The target is bis(5'-nucleosyl)-tetraphosphatase (symmetrical) from Bacillota.

Target sequence: MNLETLSRKLSQTLSPPRFQHSLRVMNFARELARHYQIPEEPVAVAALMHDVAREKDGPEMLALASSYQIPILPLDKKAPVLLHGQVGAELLKREWAITAEPVLEAVAYHVTGAPKLGIVGELTIIADFAEPARQFFAAQVARELAFRNRLAALKYIYTQKIRYILDAGFLLHPLTLEARNMLLLNESGEE

Starting nanobody, numbered sequentially rather than by an antibody scheme: EVQLVESGGGLVQPGGSLRLSCAASGFSLEYYLASWVRQAPGKGLEWVSYINSDGDTTNYADSVKGRFTISRDNSKNTLYLQMNSLRAEDTASYYCARTAQYSPGDIVWGQGTLVTVSS

Every structure here, and every gain, loss or tie in binding, is a computational estimate rather than a measurement.

The first round changes the binder from S to D at position 103, in CDR3, where the serine only grazes the target's R134 and Y164. Compared with the starting design, the substitution produces equivalent predicted binding. The aspartate forms a salt bridge with R134 but also lies near the target's D128, so attraction and repulsion may cancel. The starting design remains the running best.

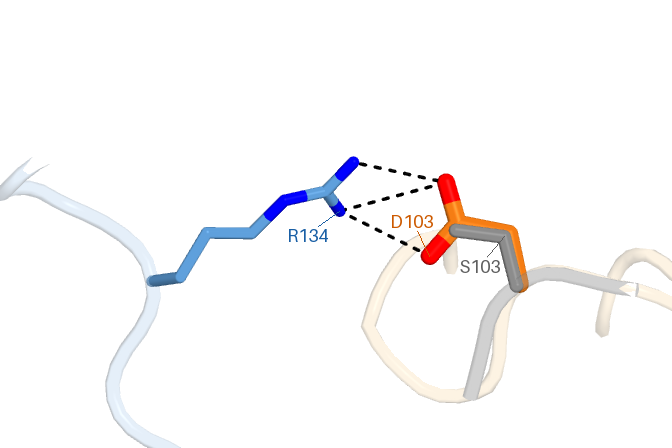
S to D at position 103 beside the target's R134, with the old side chain gray, the new one orange and target residues blue. Dashes in these pictures mark polar contacts in a single prediction; the text follows the consensus of the predictions, so the two can differ.

The second round tries T to V at position 99, a CDR3 residue in faint contact with the target's Y164 and F170. Its predicted binding is judged about equal to that of the running best. Valine, with a methyl in place of the hydroxyl, rests against F170, but the binder's G105 loses its backbone hydrogen bond to the target's R134. The one plausibly offsets the other, and the threonine stays.

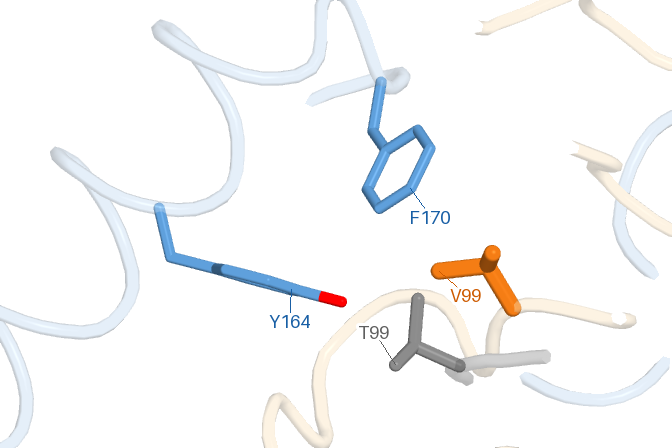
T to V at position 99, with the target's Y164 and F170.

Next comes Y to W at position 102. This CDR3 tyrosine lies among the target's L82, V111, T112, I165 and T176, and hydrogen-bonds to T176 and the backbone of H173. The binder bearing tryptophan is predicted to stick far worse than the running best, and no reliable bound arrangement emerges. The larger ring lacks the hydroxyl and probably fits poorly in a site that combines nonpolar walls with specific polar partners.

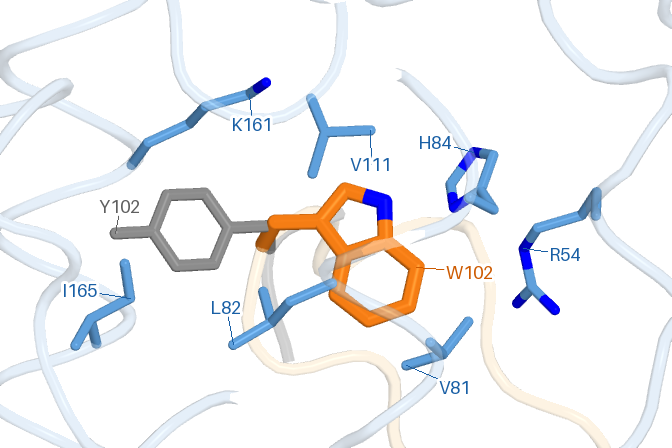
Y to W at position 102, with target residues including L82, V111 and I165.

Round four makes several CDR3 substitutions together: A to V at position 100, Q to F at 101, G to L at 105 and D to E at 106. The backbones of A100 and G105 hydrogen-bond to the target's Y164 and R134 respectively, Q101 touches its F170, and D106 pairs with its R18 and R54. The set produces much looser predicted binding than the running best, leaving the binder's placement uncertain. Every new side chain is larger and the loop may be overcrowded, but no single substitution can be blamed.

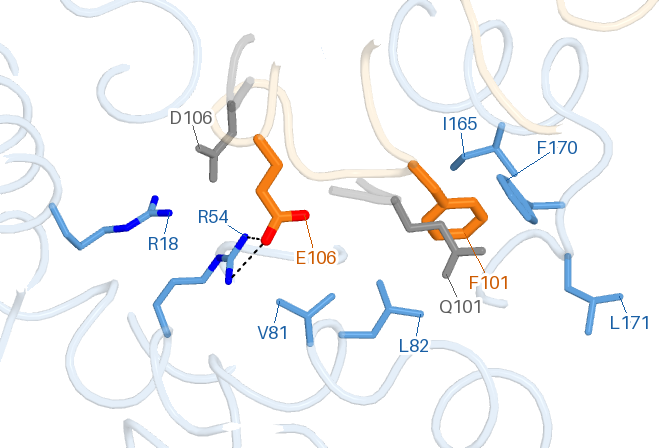
Q to F at position 101 and D to E at 106, with target residues including R18, R54 and F170.

Round five makes the substitution Y to A at position 102, replacing the tyrosine that meets the target's L82, I165, H173 and their neighbors. Predicted binding is judged far worse than for the running best, and the complex cannot be modelled with confidence. A methyl group presumably leaves the site mostly empty, giving up both the ring's packing and the hydroxyl's hydrogen bonding.

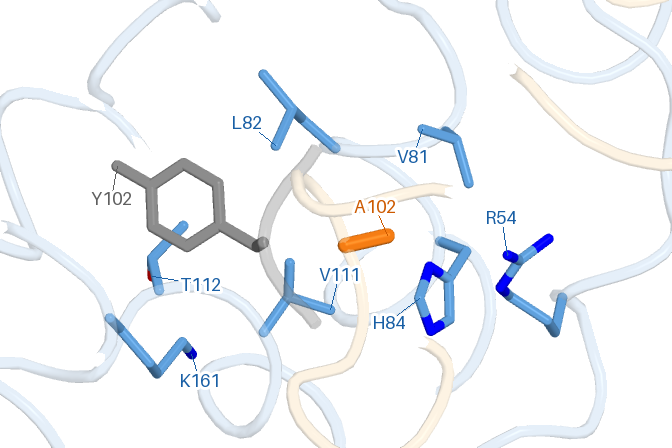
Y to A at position 102, with target residues including L82, V111 and T112.

Round six tests G to R at position 105, whose backbone hydrogen-bonds to the target's R134. The binder bearing arginine is expected to hold the target far more weakly than the running best does. There is no dependable structure to inspect, but a long, positively charged side chain beside R134 is a likely source of repulsion.

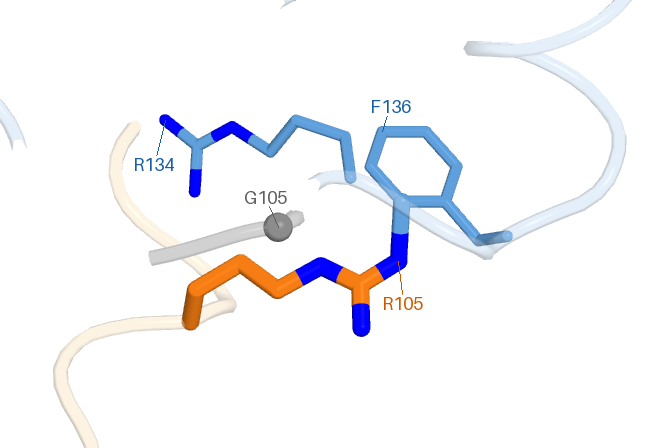
G to R at position 105, with the target's R134 and F136.

In round seven, the substitution Y to K at position 102 replaces the ring lying against the target's L82, V111 and I165. It produces much looser computed binding than the running best, again without a settled placement. Lysine has the reach but lacks a flat face, and burying its charge among nonpolar residues would be costly. The site seems to ask for tyrosine's particular shape and chemistry.

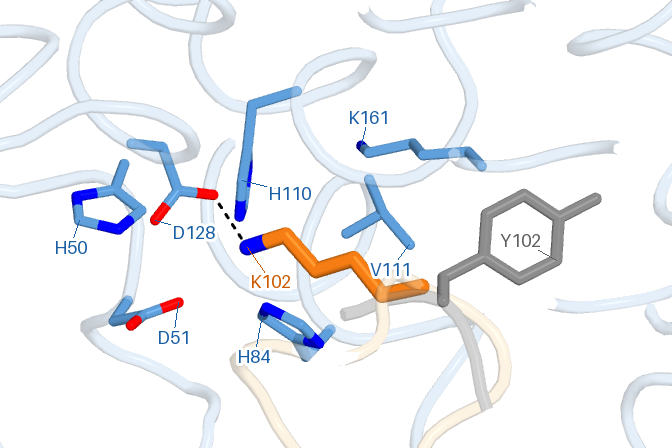
Y to K at position 102, with target residues including D51, V111, D128 and K161.

Round eight combines S to T at position 28, in CDR1, with S to D at 103, P to E at 104 and G to H at 105. S28 has no lasting contact with the target, S103 brushes its R134 and Y164, P104 rests on its F136 and Y164, and G105 bonds through the backbone to its R134. Predicted binding is judged better, and this variant becomes the running best.

T28 now hydrogen-bonds to the target's D57, using its own backbone as well as its side chain. E104 keeps the contact with Y164, H105 takes over F136, and D103 only skims R54 and Y164. Elsewhere the binder's S53 bonds to the backbone of the target's K78 and its Q101 reaches A79, while its L33 leaves A168. The new CDR1 attachment may help, as may a largely neutral ring against F136, but the credit belongs to the group, especially as D103 alone made no clear difference.

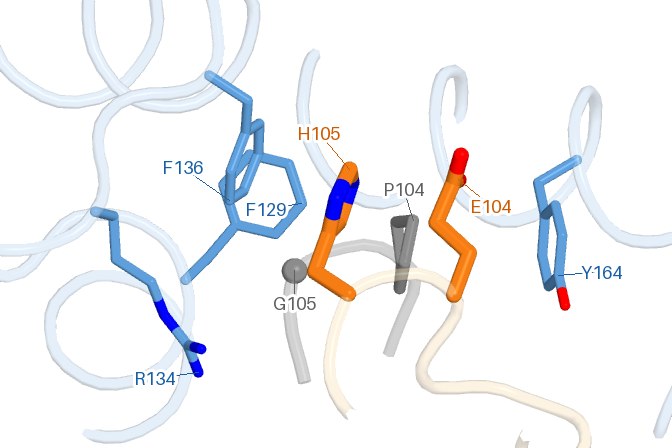
P to E at position 104 and G to H at 105, with the target's F129, R134, F136 and Y164.

Round nine tries L to F at position 29, a CDR1 residue with no persistent target contact. The binder bearing phenylalanine is predicted to stick about as well as the running best. The new ring finds no partner on the target either, which probably explains the tie, although the binder's S53 loses its bond to the target's K78. The leucine is kept.

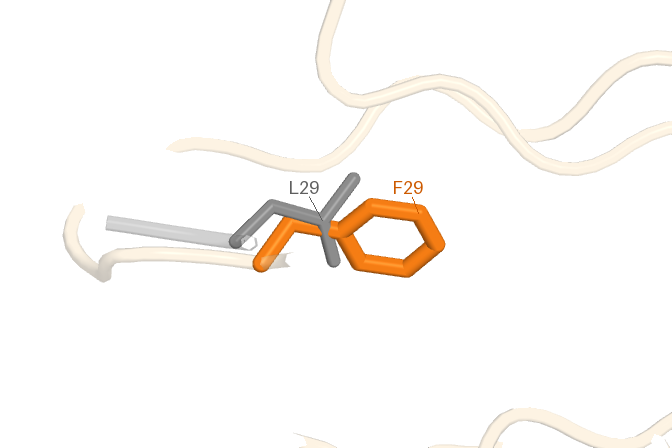
L to F at position 29, with no target residue near enough to be drawn.

Round ten brings together T to D at position 28, D to Y at 54, Y to R at 102 and E to Q at 104. T28 bonds to the target's D57, D54 in CDR2 lies against its K78, Y102 occupies the site by its L82 and I165, and E104 touches its Y164. Compared with the running best, the combination produces much looser predicted binding and no trustworthy complex. Losing Y102 could suffice, given the earlier rounds, and an aspartate facing D57 may add repulsion, but the effects cannot be separated.

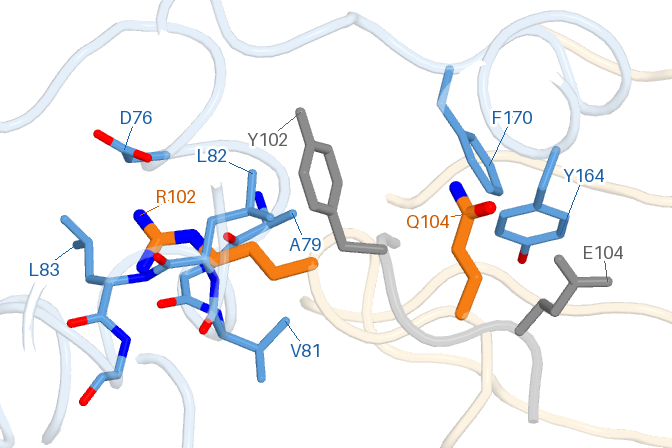
Y to R at position 102 and E to Q at 104, laid onto the earlier design's pose, with target residues including V81, L82, Y164 and F170.

Round eleven makes the substitution D to K at position 106, where the aspartate forms salt bridges with the target's R18 and R54. Predicted binding is judged far worse than for the running best, with no convincing docked structure. Reversing the charge most likely turns attraction to these arginines into repulsion, at a spot where the binder's own R98 already brought positive charge close in the starting design.

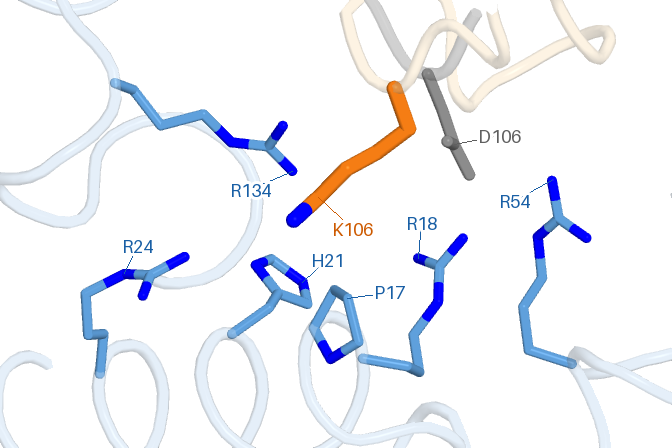
D to K at position 106, with target residues including R18, R54 and R134.

Round twelve tests Y to I at position 31, a CDR1 tyrosine lying against the target's G58 and P80. The binder bearing isoleucine is predicted to stick worse than the running best. It shifts on the target, so that I31 meets D57 and its framework residue W47 meets Y164, D167 and A168, while its T28 and S53 lose their hydrogen bonds. A branched side chain apparently cannot replace a flat ring against glycine and proline, and the tyrosine stays.

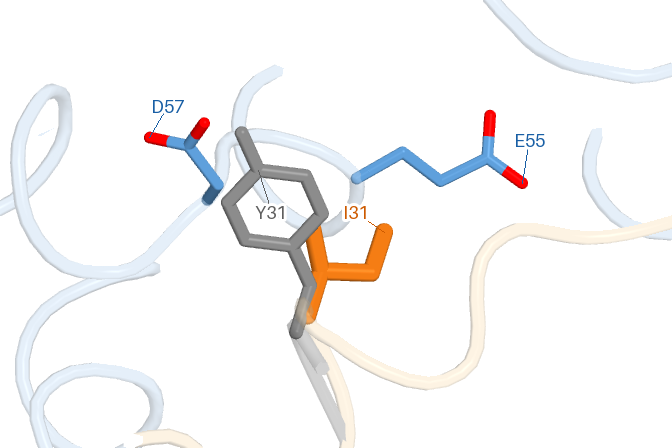
Y to I at position 31, with the old binder laid onto the new pose and the target's E55 and D57 drawn.

Round thirteen changes Q to A at position 101, where the glutamine touches the target's A79 and F170. The substitution produces tighter predicted binding and joins the running best. Alanine keeps the F170 contact, while the binder's L33 regains A168 and its T99 settles against Y164. Y102 gains a hydrogen bond to the backbone of the target's L171 but loses V111 and T112, and S53 releases K78. A small nonpolar side chain may let the loop seat more comfortably around F170.

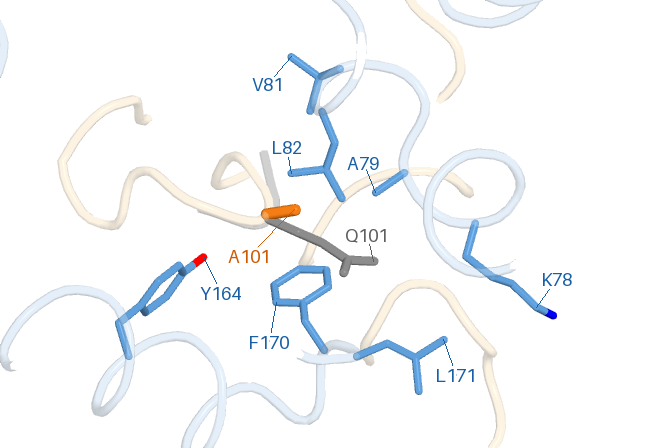
Q to A at position 101, with target residues including A79, Y164, F170 and L171.

Round fourteen tries S to P at position 53, in CDR2, where the serine now makes only glancing contact with the target's K78 and F170. Predicted binding is judged better, and the proline is carried forward. Its ring lies against F170, the binder's T57 reaches G169, and its D54 and D103 form salt bridges with K78 and R134 respectively. Proline offers a nonpolar surface to the aromatic ring and may also stiffen the loop in a useful shape.

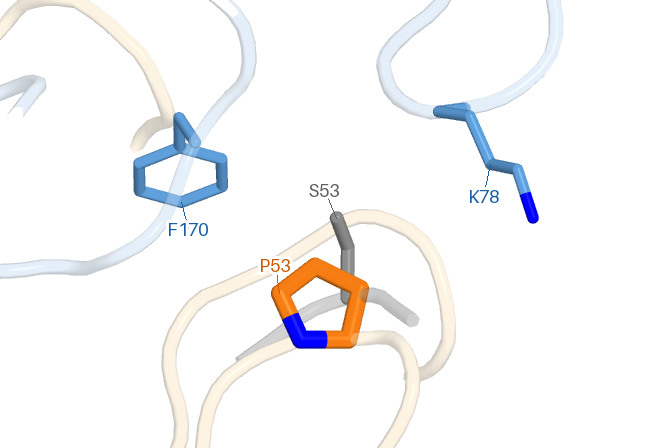
S to P at position 53, with the target's K78 and F170.

Round fifteen makes the substitution Y to N at position 31, where the tyrosine now spans the target's G58, K78, A79 and P80. The binder bearing asparagine is predicted to stick far worse than the running best. N31 only grazes K78, P80 and F170, and the binder's N52 and T57 lose their hold on the target's G169. Its T99 gains a hydrogen bond to Y164, and its Y102 trades L171 for V111 and T176, without making up the loss. As with isoleucine, the missing broad ring is the likely cause.

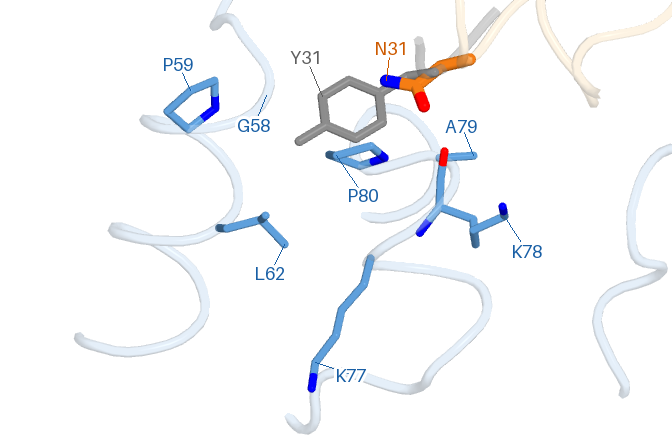
Y to N at position 31, with target residues including G58, K78, A79 and P80.

The best design overall is that of round fourteen, carrying T28, P53, A101, D103, E104 and H105. It has a confidently modelled interface and far better predicted binding than the starting nanobody.

Final sequence: EVQLVESGGGLVQPGGSLRLSCAASGFTLEYYLASWVRQAPGKGLEWVSYINPDGDTTNYADSVKGRFTISRDNSKNTLYLQMNSLRAEDTASYYCARTAAYDEHDIVWGQGTLVTVSS

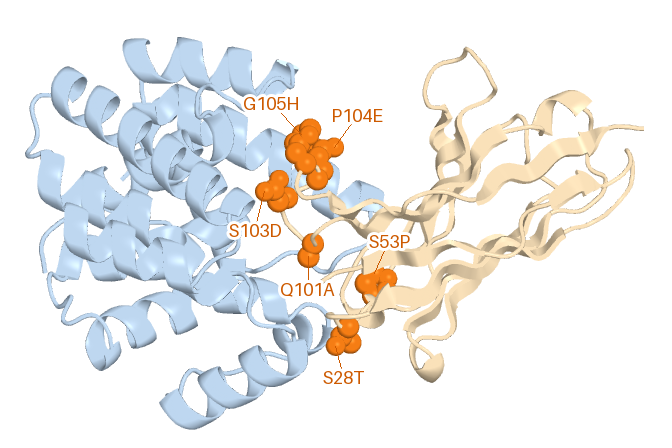
The whole final complex, with the target pale blue, the binder pale orange and side chains that differ from the start as orange spheres.

The predictions favor a binder that keeps tyrosine at 102, against the target's L82, I165 and H173, tyrosine at 31, across its G58 and P80, and aspartate at 106, facing its R18 and R54. Around the target's F170 they favor compact nonpolar side chains, alanine at 101 and proline at 53. T28, D103, E104 and H105 are supported as a group, contacting the target's D57, R134, Y164 and F136 respectively. The predictions argue against replacing either tyrosine, against enlarging several CDR3 residues at once, and against positive charge at 105 or 106, where the target presents arginines of its own.